# Mutating a minibinder against thioredoxin domain-containing protein 8

The target was thioredoxin domain-containing protein 8, isoform X3, from Diprotodontia.

Target sequence: MQSIKNMREFENFLKNAGSKLVVVDFSAKWCGPCKRIGPVVHEMAMRYENVVFANVDVDVAAEVACSCQVKAMPTFQMYKESRKVNEYIEWEQPGGY

Starting binder: PSIISLLEKILKALEEAEDDDDDDDDAEIFVNAIFQILKIFDKIGKYSPTDDFAELIKQFEEAAKENPDKKELISVMKDLIKKYIEKLKKENQ

Structure prediction before any mutation:
Amino acid sequence: MQSIKNMREFENFLKNAGSKLVVVDFSAKWCGPCKRIGPVVHEMAMRYENVVFANVDVDVAAEVACSCQVKAMPTFQMYKESRKVNEYIEWEQPGGY
Amino acid sequence: PSIISLLEKILKALEEAEDDDDDDDDAEIFVNAIFQILKIFDKIGKYSPTDDFAELIKQFEEAAKENPDKKELISVMKDLIKKYIEKLKKENQ
Repeated sequence: MQSIKNMREFENFLKNAGSKLVVVDFSAKWCGPCKRIGPVVHEMAMRYENVVFANVDVDVAAEVACSCQVKAMPTFQMYKESRKVNEYIEWEQPGGY
Repeated sequence: PSIISLLEKILKALEEAEDDDDDDDDAEIFVNAIFQILKIFDKIGKYSPTDDFAELIKQFEEAAKENPDKKELISVMKDLIKKYIEKLKKENQ
């Protein structure tokens, strides 16, 4: 699983994935829930070899998190052919579930 | 890694969240993280159709409607995934 440090790395990662599904995990070191879910994400990356996983630490790569409109930690976004393919996260929205 | 191994990682994460003395805000954030993971599973099934989590996802969604307290929801989700793992282990015998 690659750690993305800036916008250039993010854009290259999406481009180099080709036609594969990309999962991007936006996290922070101060995020307790991020630490609890981390082993799950790592296991997913090992099981689904046709899916490409990346991590973005929002304190390291704030410009990437901002560009992707990340509002909460952790946030997972999926991309295919450099385009976001999951744009709704119903369980994260206040007042809805 | 097997699908059972992956589900056991999820169970361990739920057990750790249940045992944590953290406040309700962390529980809500963690539950939302779990549902994001479930959404990823659904999407992966379309690109690597070896696993089907539709029933587990449905069970978690129903539990969320019945359990507005997120700490209680975590406990219920833990029990649901334990039963799901046991079911899969029997099917592999």

All structures and outcomes here were computed by a prediction model rather than measured, so real binding may differ.

## Round 1: S5K

The binder's S5, in its first helix, hydrogen-bonded to the target's E43. Lysine was predicted to be neutral, so the starting design remained the current lead. K5 lay against E43 without forming a salt bridge, suggesting that serine's hydrogen bond was dispensable.

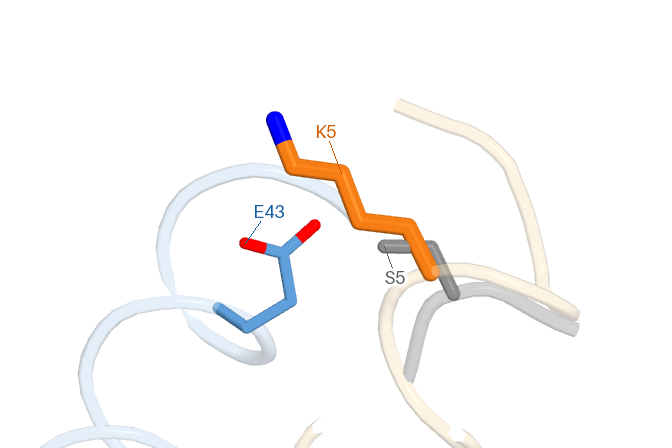
S5K beside target E43, with the old side chain gray, the new one orange and target residues blue. Throughout, dashed lines are the polar contacts of just the one model drawn; a bond that most other predictions lack is treated as absent in the text.

## Round 2: S2H

S2, in the binder's N-terminal loop, only grazed target R47. The modelled interaction got weaker with histidine. H2 rested against R47, but binder P1 lost its backbone hydrogen bond to that residue and its contacts with target E43 and M46. The ring may have displaced the terminus.

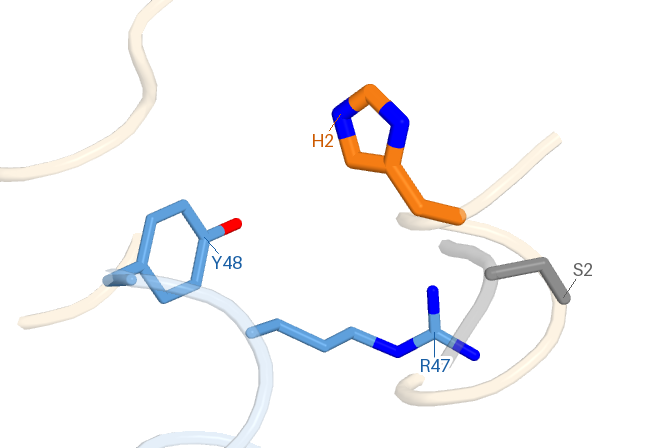
S2H with target R47 and Y48.

## Round 3: L6M + A17L

In the first helix, L6 sat against target E43, M44 and Y48, and A17 against target R36. The double mutant was predicted to bind far worse. M6 kept leucine's partners and added target R47, while L17 still met R36. These contacts did not explain the drop, and either mutation could have caused it.

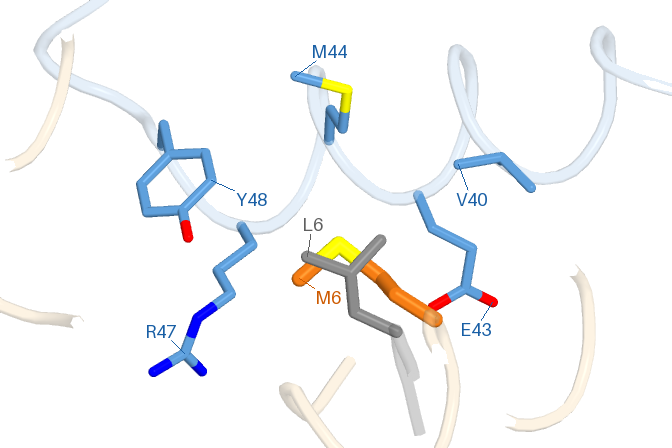
L6M among target V40, E43, M44, R47 and Y48.

## Round 4: A33G + K43T

In the second helix, A33 touched target P74 and K43 touched target M78. This pair was predicted to be beneficial and became the current lead. G33 made only faint contacts, whereas T43 kept M78, reached target L21 and hydrogen-bonded to target E87. Smaller residues may have let the helix settle better, though neither mutation was tested alone.

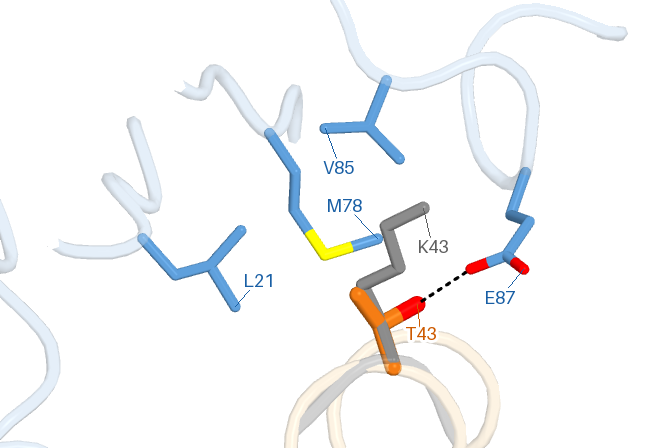
K43T with target L21, M78, V85 and E87.

## Round 5: I10L + N32Q

I10 in the first helix contacted target V40, and N32 in the second brushed target W91. No meaningful change in binding was predicted, and the current lead stayed. L10 preserved the hydrophobic contact with V40, while Q32 had no lasting partner. Both conservative swaps seemed to be tolerated.

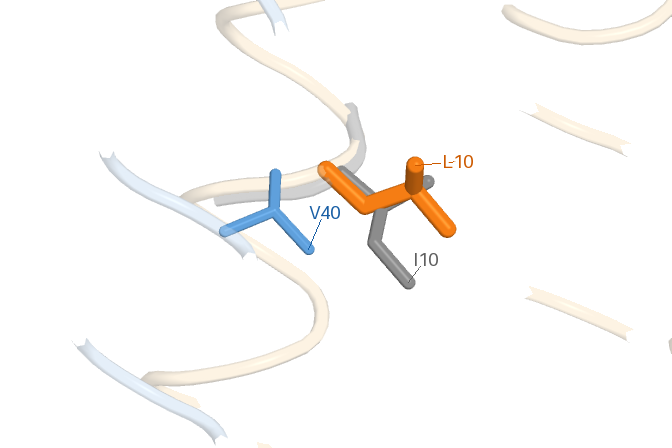
I10L next to target V40.

## Round 6: A13Y + F53G

A13, in the first helix, lightly touched target R36 and V40, and the loop residue F53 skimmed target Y48. The mutations were predicted to be neutral together and were not kept. Y13 reached target R36 and I37, and G53 made no stable contact. Gains and losses may have cancelled, since binder Q36 lost its hydrogen bond to the backbone of target P74.

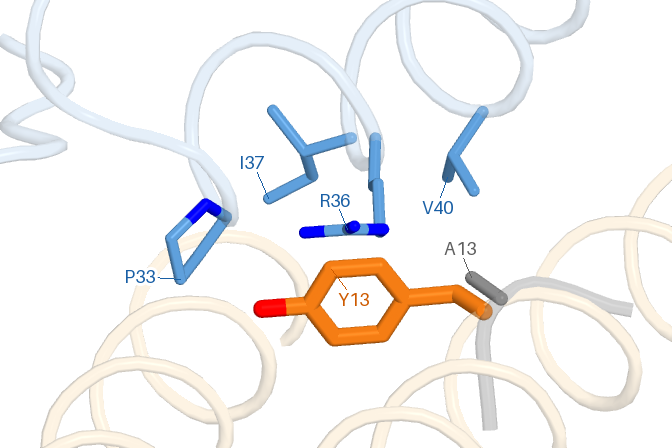
A13Y with target P33, R36, I37 and V40.

## Round 7: L6S + D26Q

L6 lay across target E43, M44 and Y48, while D26 in the second helix met target P33. This variant was expected to be a much weaker binder. Both new residues made only glancing contacts. Serine probably left the nonpolar surface of M44 and Y48 poorly covered, although D26Q could have contributed.

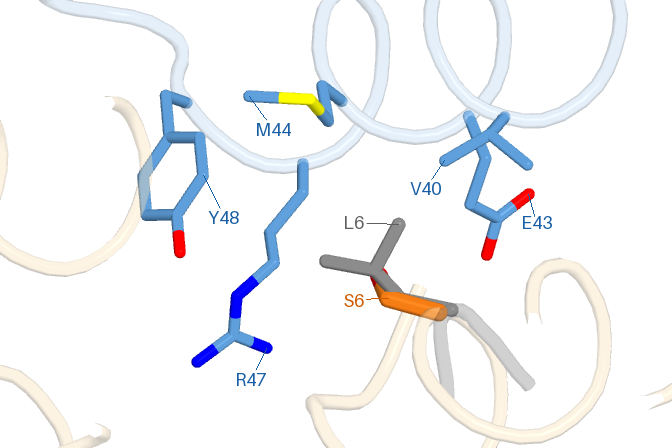
L6S with target V40, E43, M44, R47 and Y48.

## Round 8: Q36D + I40N

In the second helix, Q36 touched target F76 and hydrogen-bonded to the backbone of P74 and F76. I40 nestled among target V23, M44, F76 and M78. Replacing both was predicted to destabilize the complex severely.

D36 still touched F76 but lost the hydrogen bonds, and N40 retained only M78. Aspartate cannot donate hydrogen bonds as glutamine does, and asparagine is a poor match for a hydrophobic pocket, so either could have been costly.

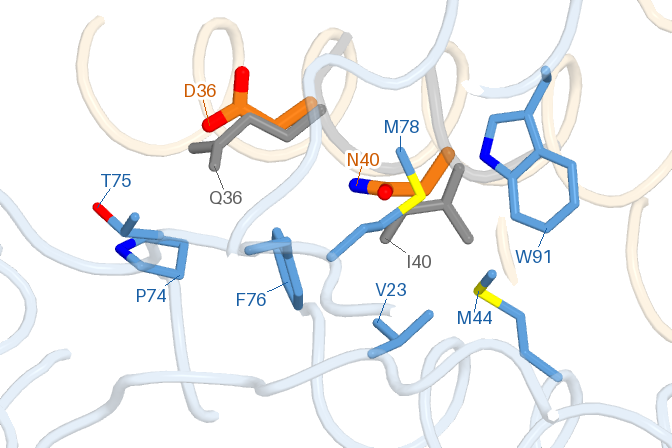
Q36D and I40N with target V23, M44, P74, T75, F76, M78 and W91.

## Round 9: P49G

P49, in the loop after the second helix, had no consistent contact with the target. Glycine was predicted to be deleterious. G49 made none either, but binder L6, T43 and Y47 lost touch with target Y48, L21 and K80, respectively. Proline's rigidity may have helped to position the interface.

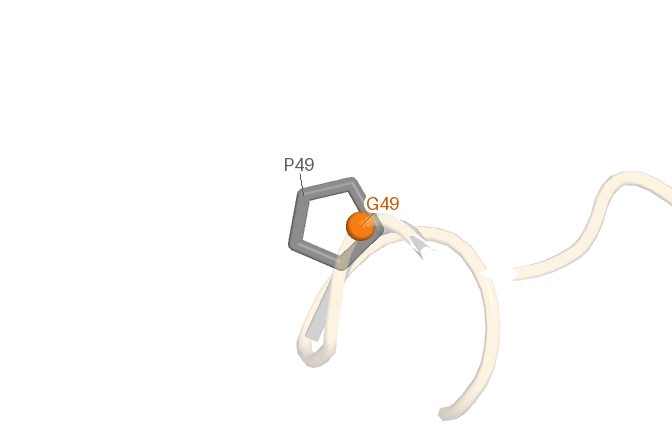
P49G, with no target residue near enough to be drawn.

## Round 10: N32W + F53M

N32 and F53 made marginal contacts with target W91 and Y48, respectively. With both replaced, the design was predicted to bind worse. W32 spread over target W91, Q93 and P94, while M53 found no regular partner. Binder L6 lost target Y48, and the added peripheral contact evidently did not compensate.

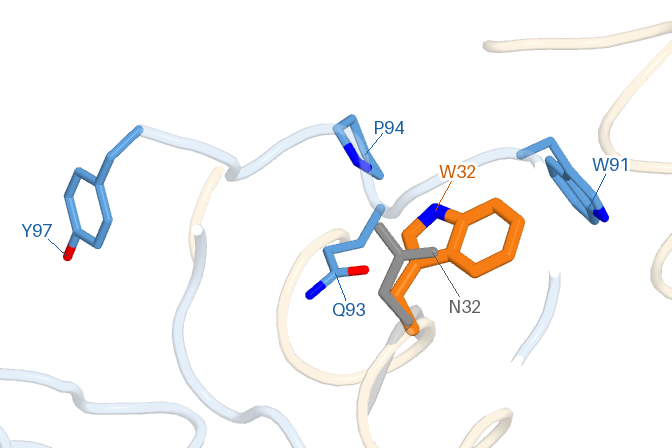
N32W with target W91, Q93, P94 and Y97.

## Round 11: F30Q

F30, in the second helix, covered target P33, R36 and I37. Glutamine made the modelled interaction weaker. Q30 kept P33 and R36 and hydrogen-bonded to the latter, but no longer reached I37. A broad nonpolar ring probably suited this patch better than a polar amide.

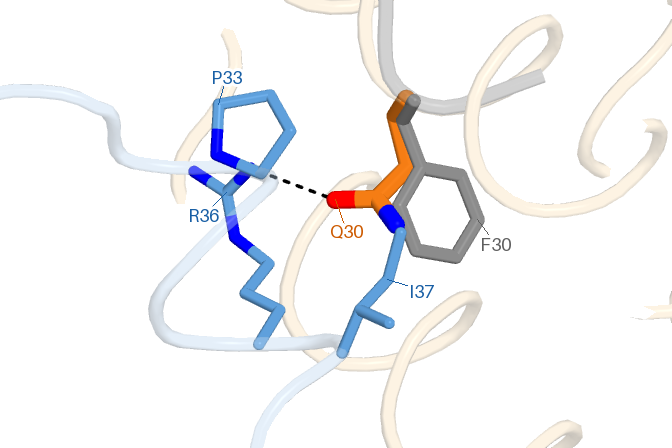
F30Q against target P33, R36 and I37.

## Round 12: F30L + F41Q

F30 lay over target P33, R36 and I37, and F41, farther along the same helix, over target M44 and Y48. The pair was predicted to destabilize the complex. L30 gave up R36, and Q41 hydrogen-bonded to Y48 but gave up M44. Reduced coverage at either site could have been responsible.

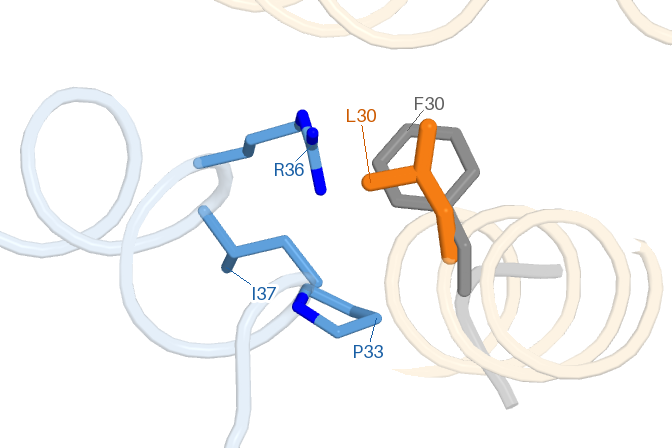
F30L with target P33, R36 and I37.

## Round 13: S2A

S2 had only fleeting contact with target R47. The alanine variant was expected to be a weaker binder. A2 made a backbone hydrogen bond to R47, while binder P1 lost its own and left target M46. Since both a larger and a smaller side chain unsettled P1, serine may have helped shape the terminus.

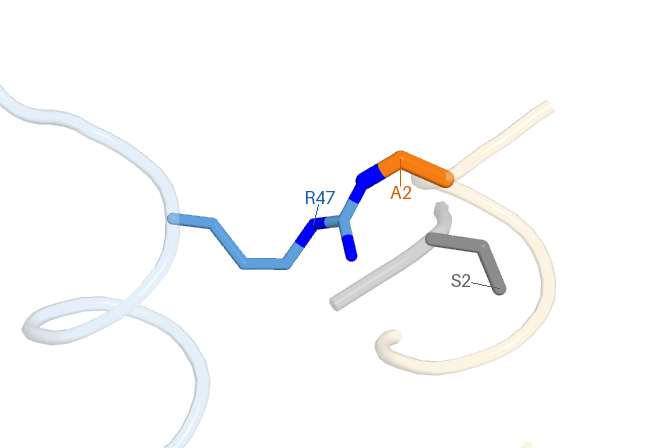
S2A beside target R47.

## Round 14: E16D

E16, in the first helix, leaned against target R36. Shortening it was predicted to be neutral, leaving the current lead in place. D16 kept both the contact and the negative charge, so length apparently mattered little here.

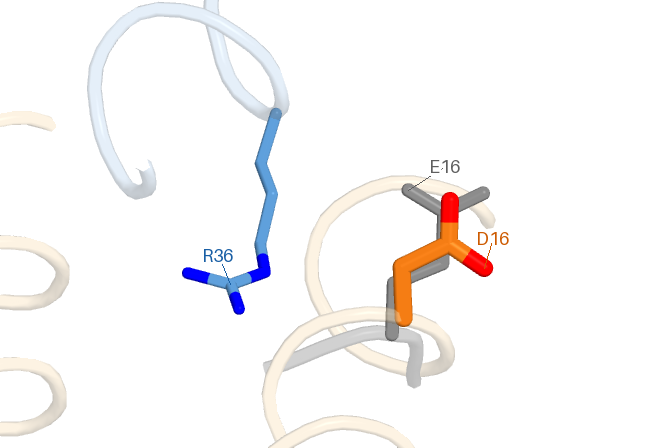
E16D beside target R36.

## Round 15: D26Y + F30L

D26 touched target P33, which F30 also covered along with R36 and I37. Together the mutations were predicted to be deleterious. Y26 contacted target G32 and P33 and hydrogen-bonded to R36, but L30 again fell short of R36. This was consistent with a preference for phenylalanine, though F30L was never tested alone.

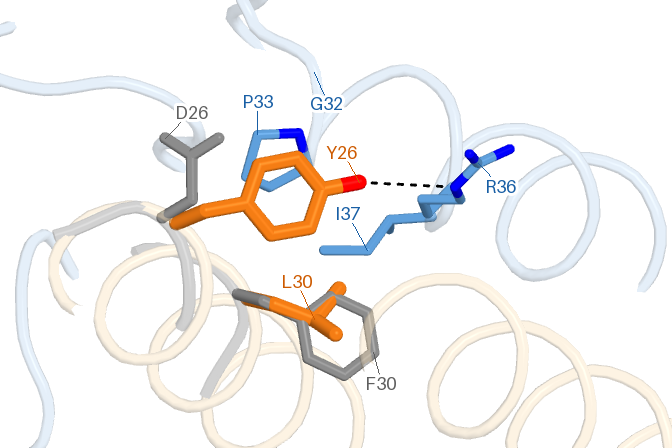
D26Y and F30L with target G32, P33, R36 and I37.

## Round 16: S48Q

The binder's S48, just past the second helix, hydrogen-bonded to target N50. Glutamine was predicted to stabilize the complex and joined A33G + K43T in the current lead. Q48 merely brushed target N50 and V51, and binder D51 lost some contact with target Y48, so the contacts offered no clear explanation.

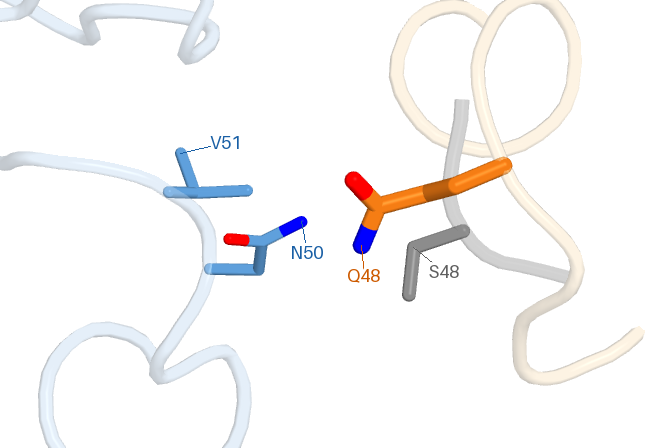
S48Q near target N50 and V51.

## Round 17: Y47E

The binder's Y47, at the end of the second helix, rested on target L21 and K80. The modelled interaction weakened with glutamate. E47 formed a salt bridge with K80 but lost L21. A probably exposed ion pair seemed a poor trade for a ring covering both leucine and the lysine's hydrocarbon stem.

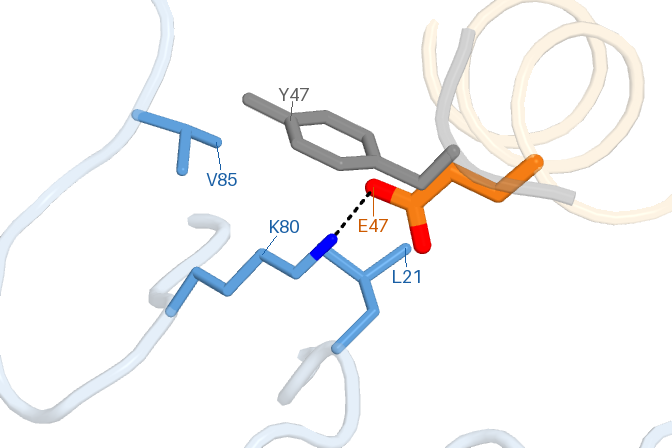
Y47E with target L21, K80 and V85.

## Round 18: L6I

L6 contacted target E43, M44 and Y48. Its isomer isoleucine was predicted to bind worse. I6 kept E43 and M44 but exchanged Y48 for target R47. Shape therefore appeared to matter as well as hydrophobicity, which fitted the earlier results with methionine and serine.

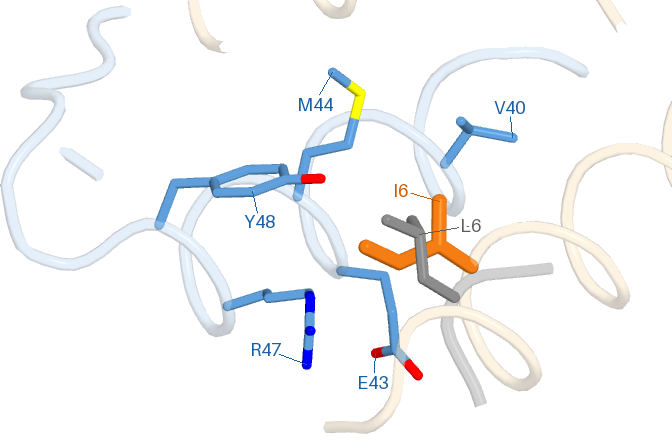
L6I among target V40, E43, M44, R47 and Y48.

## Round 19: S5G + A17L

S5 hydrogen-bonded to target E43, and A17 by now only skimmed target R36. This combination was expected to be a far weaker binder. G5 lost the hydrogen bond, L17 pressed against R36, and binder L6 and K9 lost target Y48 and V40, respectively. Glycine may have loosened the helix, but A17L was also part of the steep predicted decline in round 3, making bulk there a suspect.

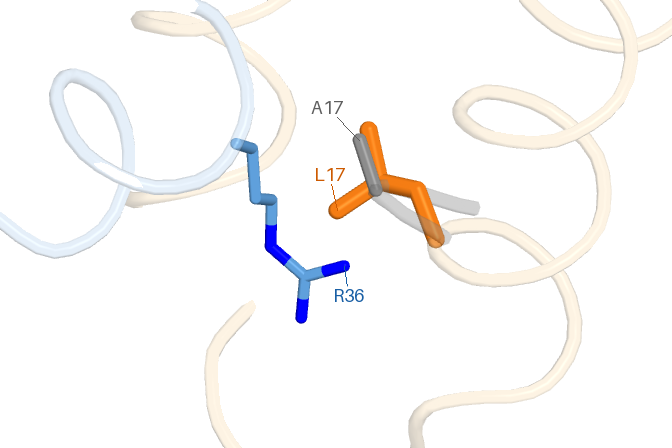
A17L beside target R36.

## The final design and what this target favors

The best design carried A33G + K43T + S48Q and was predicted to bind far better than the start, with a confidently modelled interface.

Final binder: PSIISLLEKILKALEEAEDDDDDDDDAEIFVNGIFQILKIFDTIGKYQPTDDFAELIKQFEEAAKENPDKKELISVMKDLIKKYIEKLKKENQ

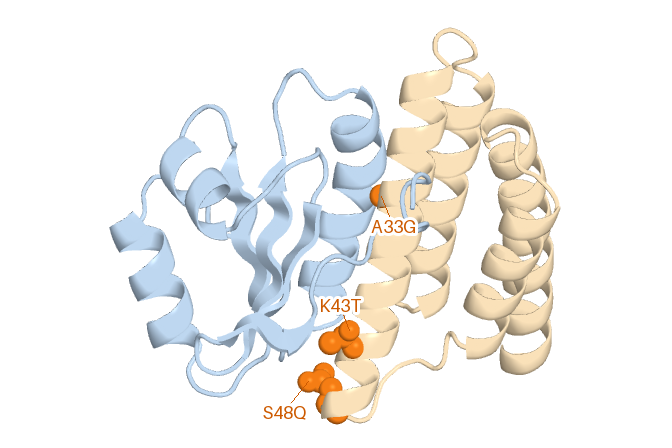
The final complex, with the target pale blue, the binder pale orange and side chains that differ from the start as orange spheres.

The predictions favored a hydrophobic center, with binder I37 and I40 against target M44 and F76, and binder L6 and F41 covering target M44 and Y48. Leucine was the preferred shape at position 6. On the flanks they favored aromatic rings: binder F30 over target P33, R36 and I37, and binder Y47 over target L21 and K80.

Polar contacts completed the modelled interface. Binder Q36 hydrogen-bonded to the target backbone, and binder D20 and D51 formed salt bridges with target R36 and R47, respectively, though these bridges were never tested directly. The models also favored the binder's G33 and T43 as a pair, along with S2, Q48 and P49, even where direct contact was minimal.

The predictions argued against making the hydrophobic center polar, trading the aromatic rings for a hydrogen bond or salt bridge, loosening the loop at position 49 and, less certainly, enlarging A17. Extra contact at the edges did not in itself improve predicted binding.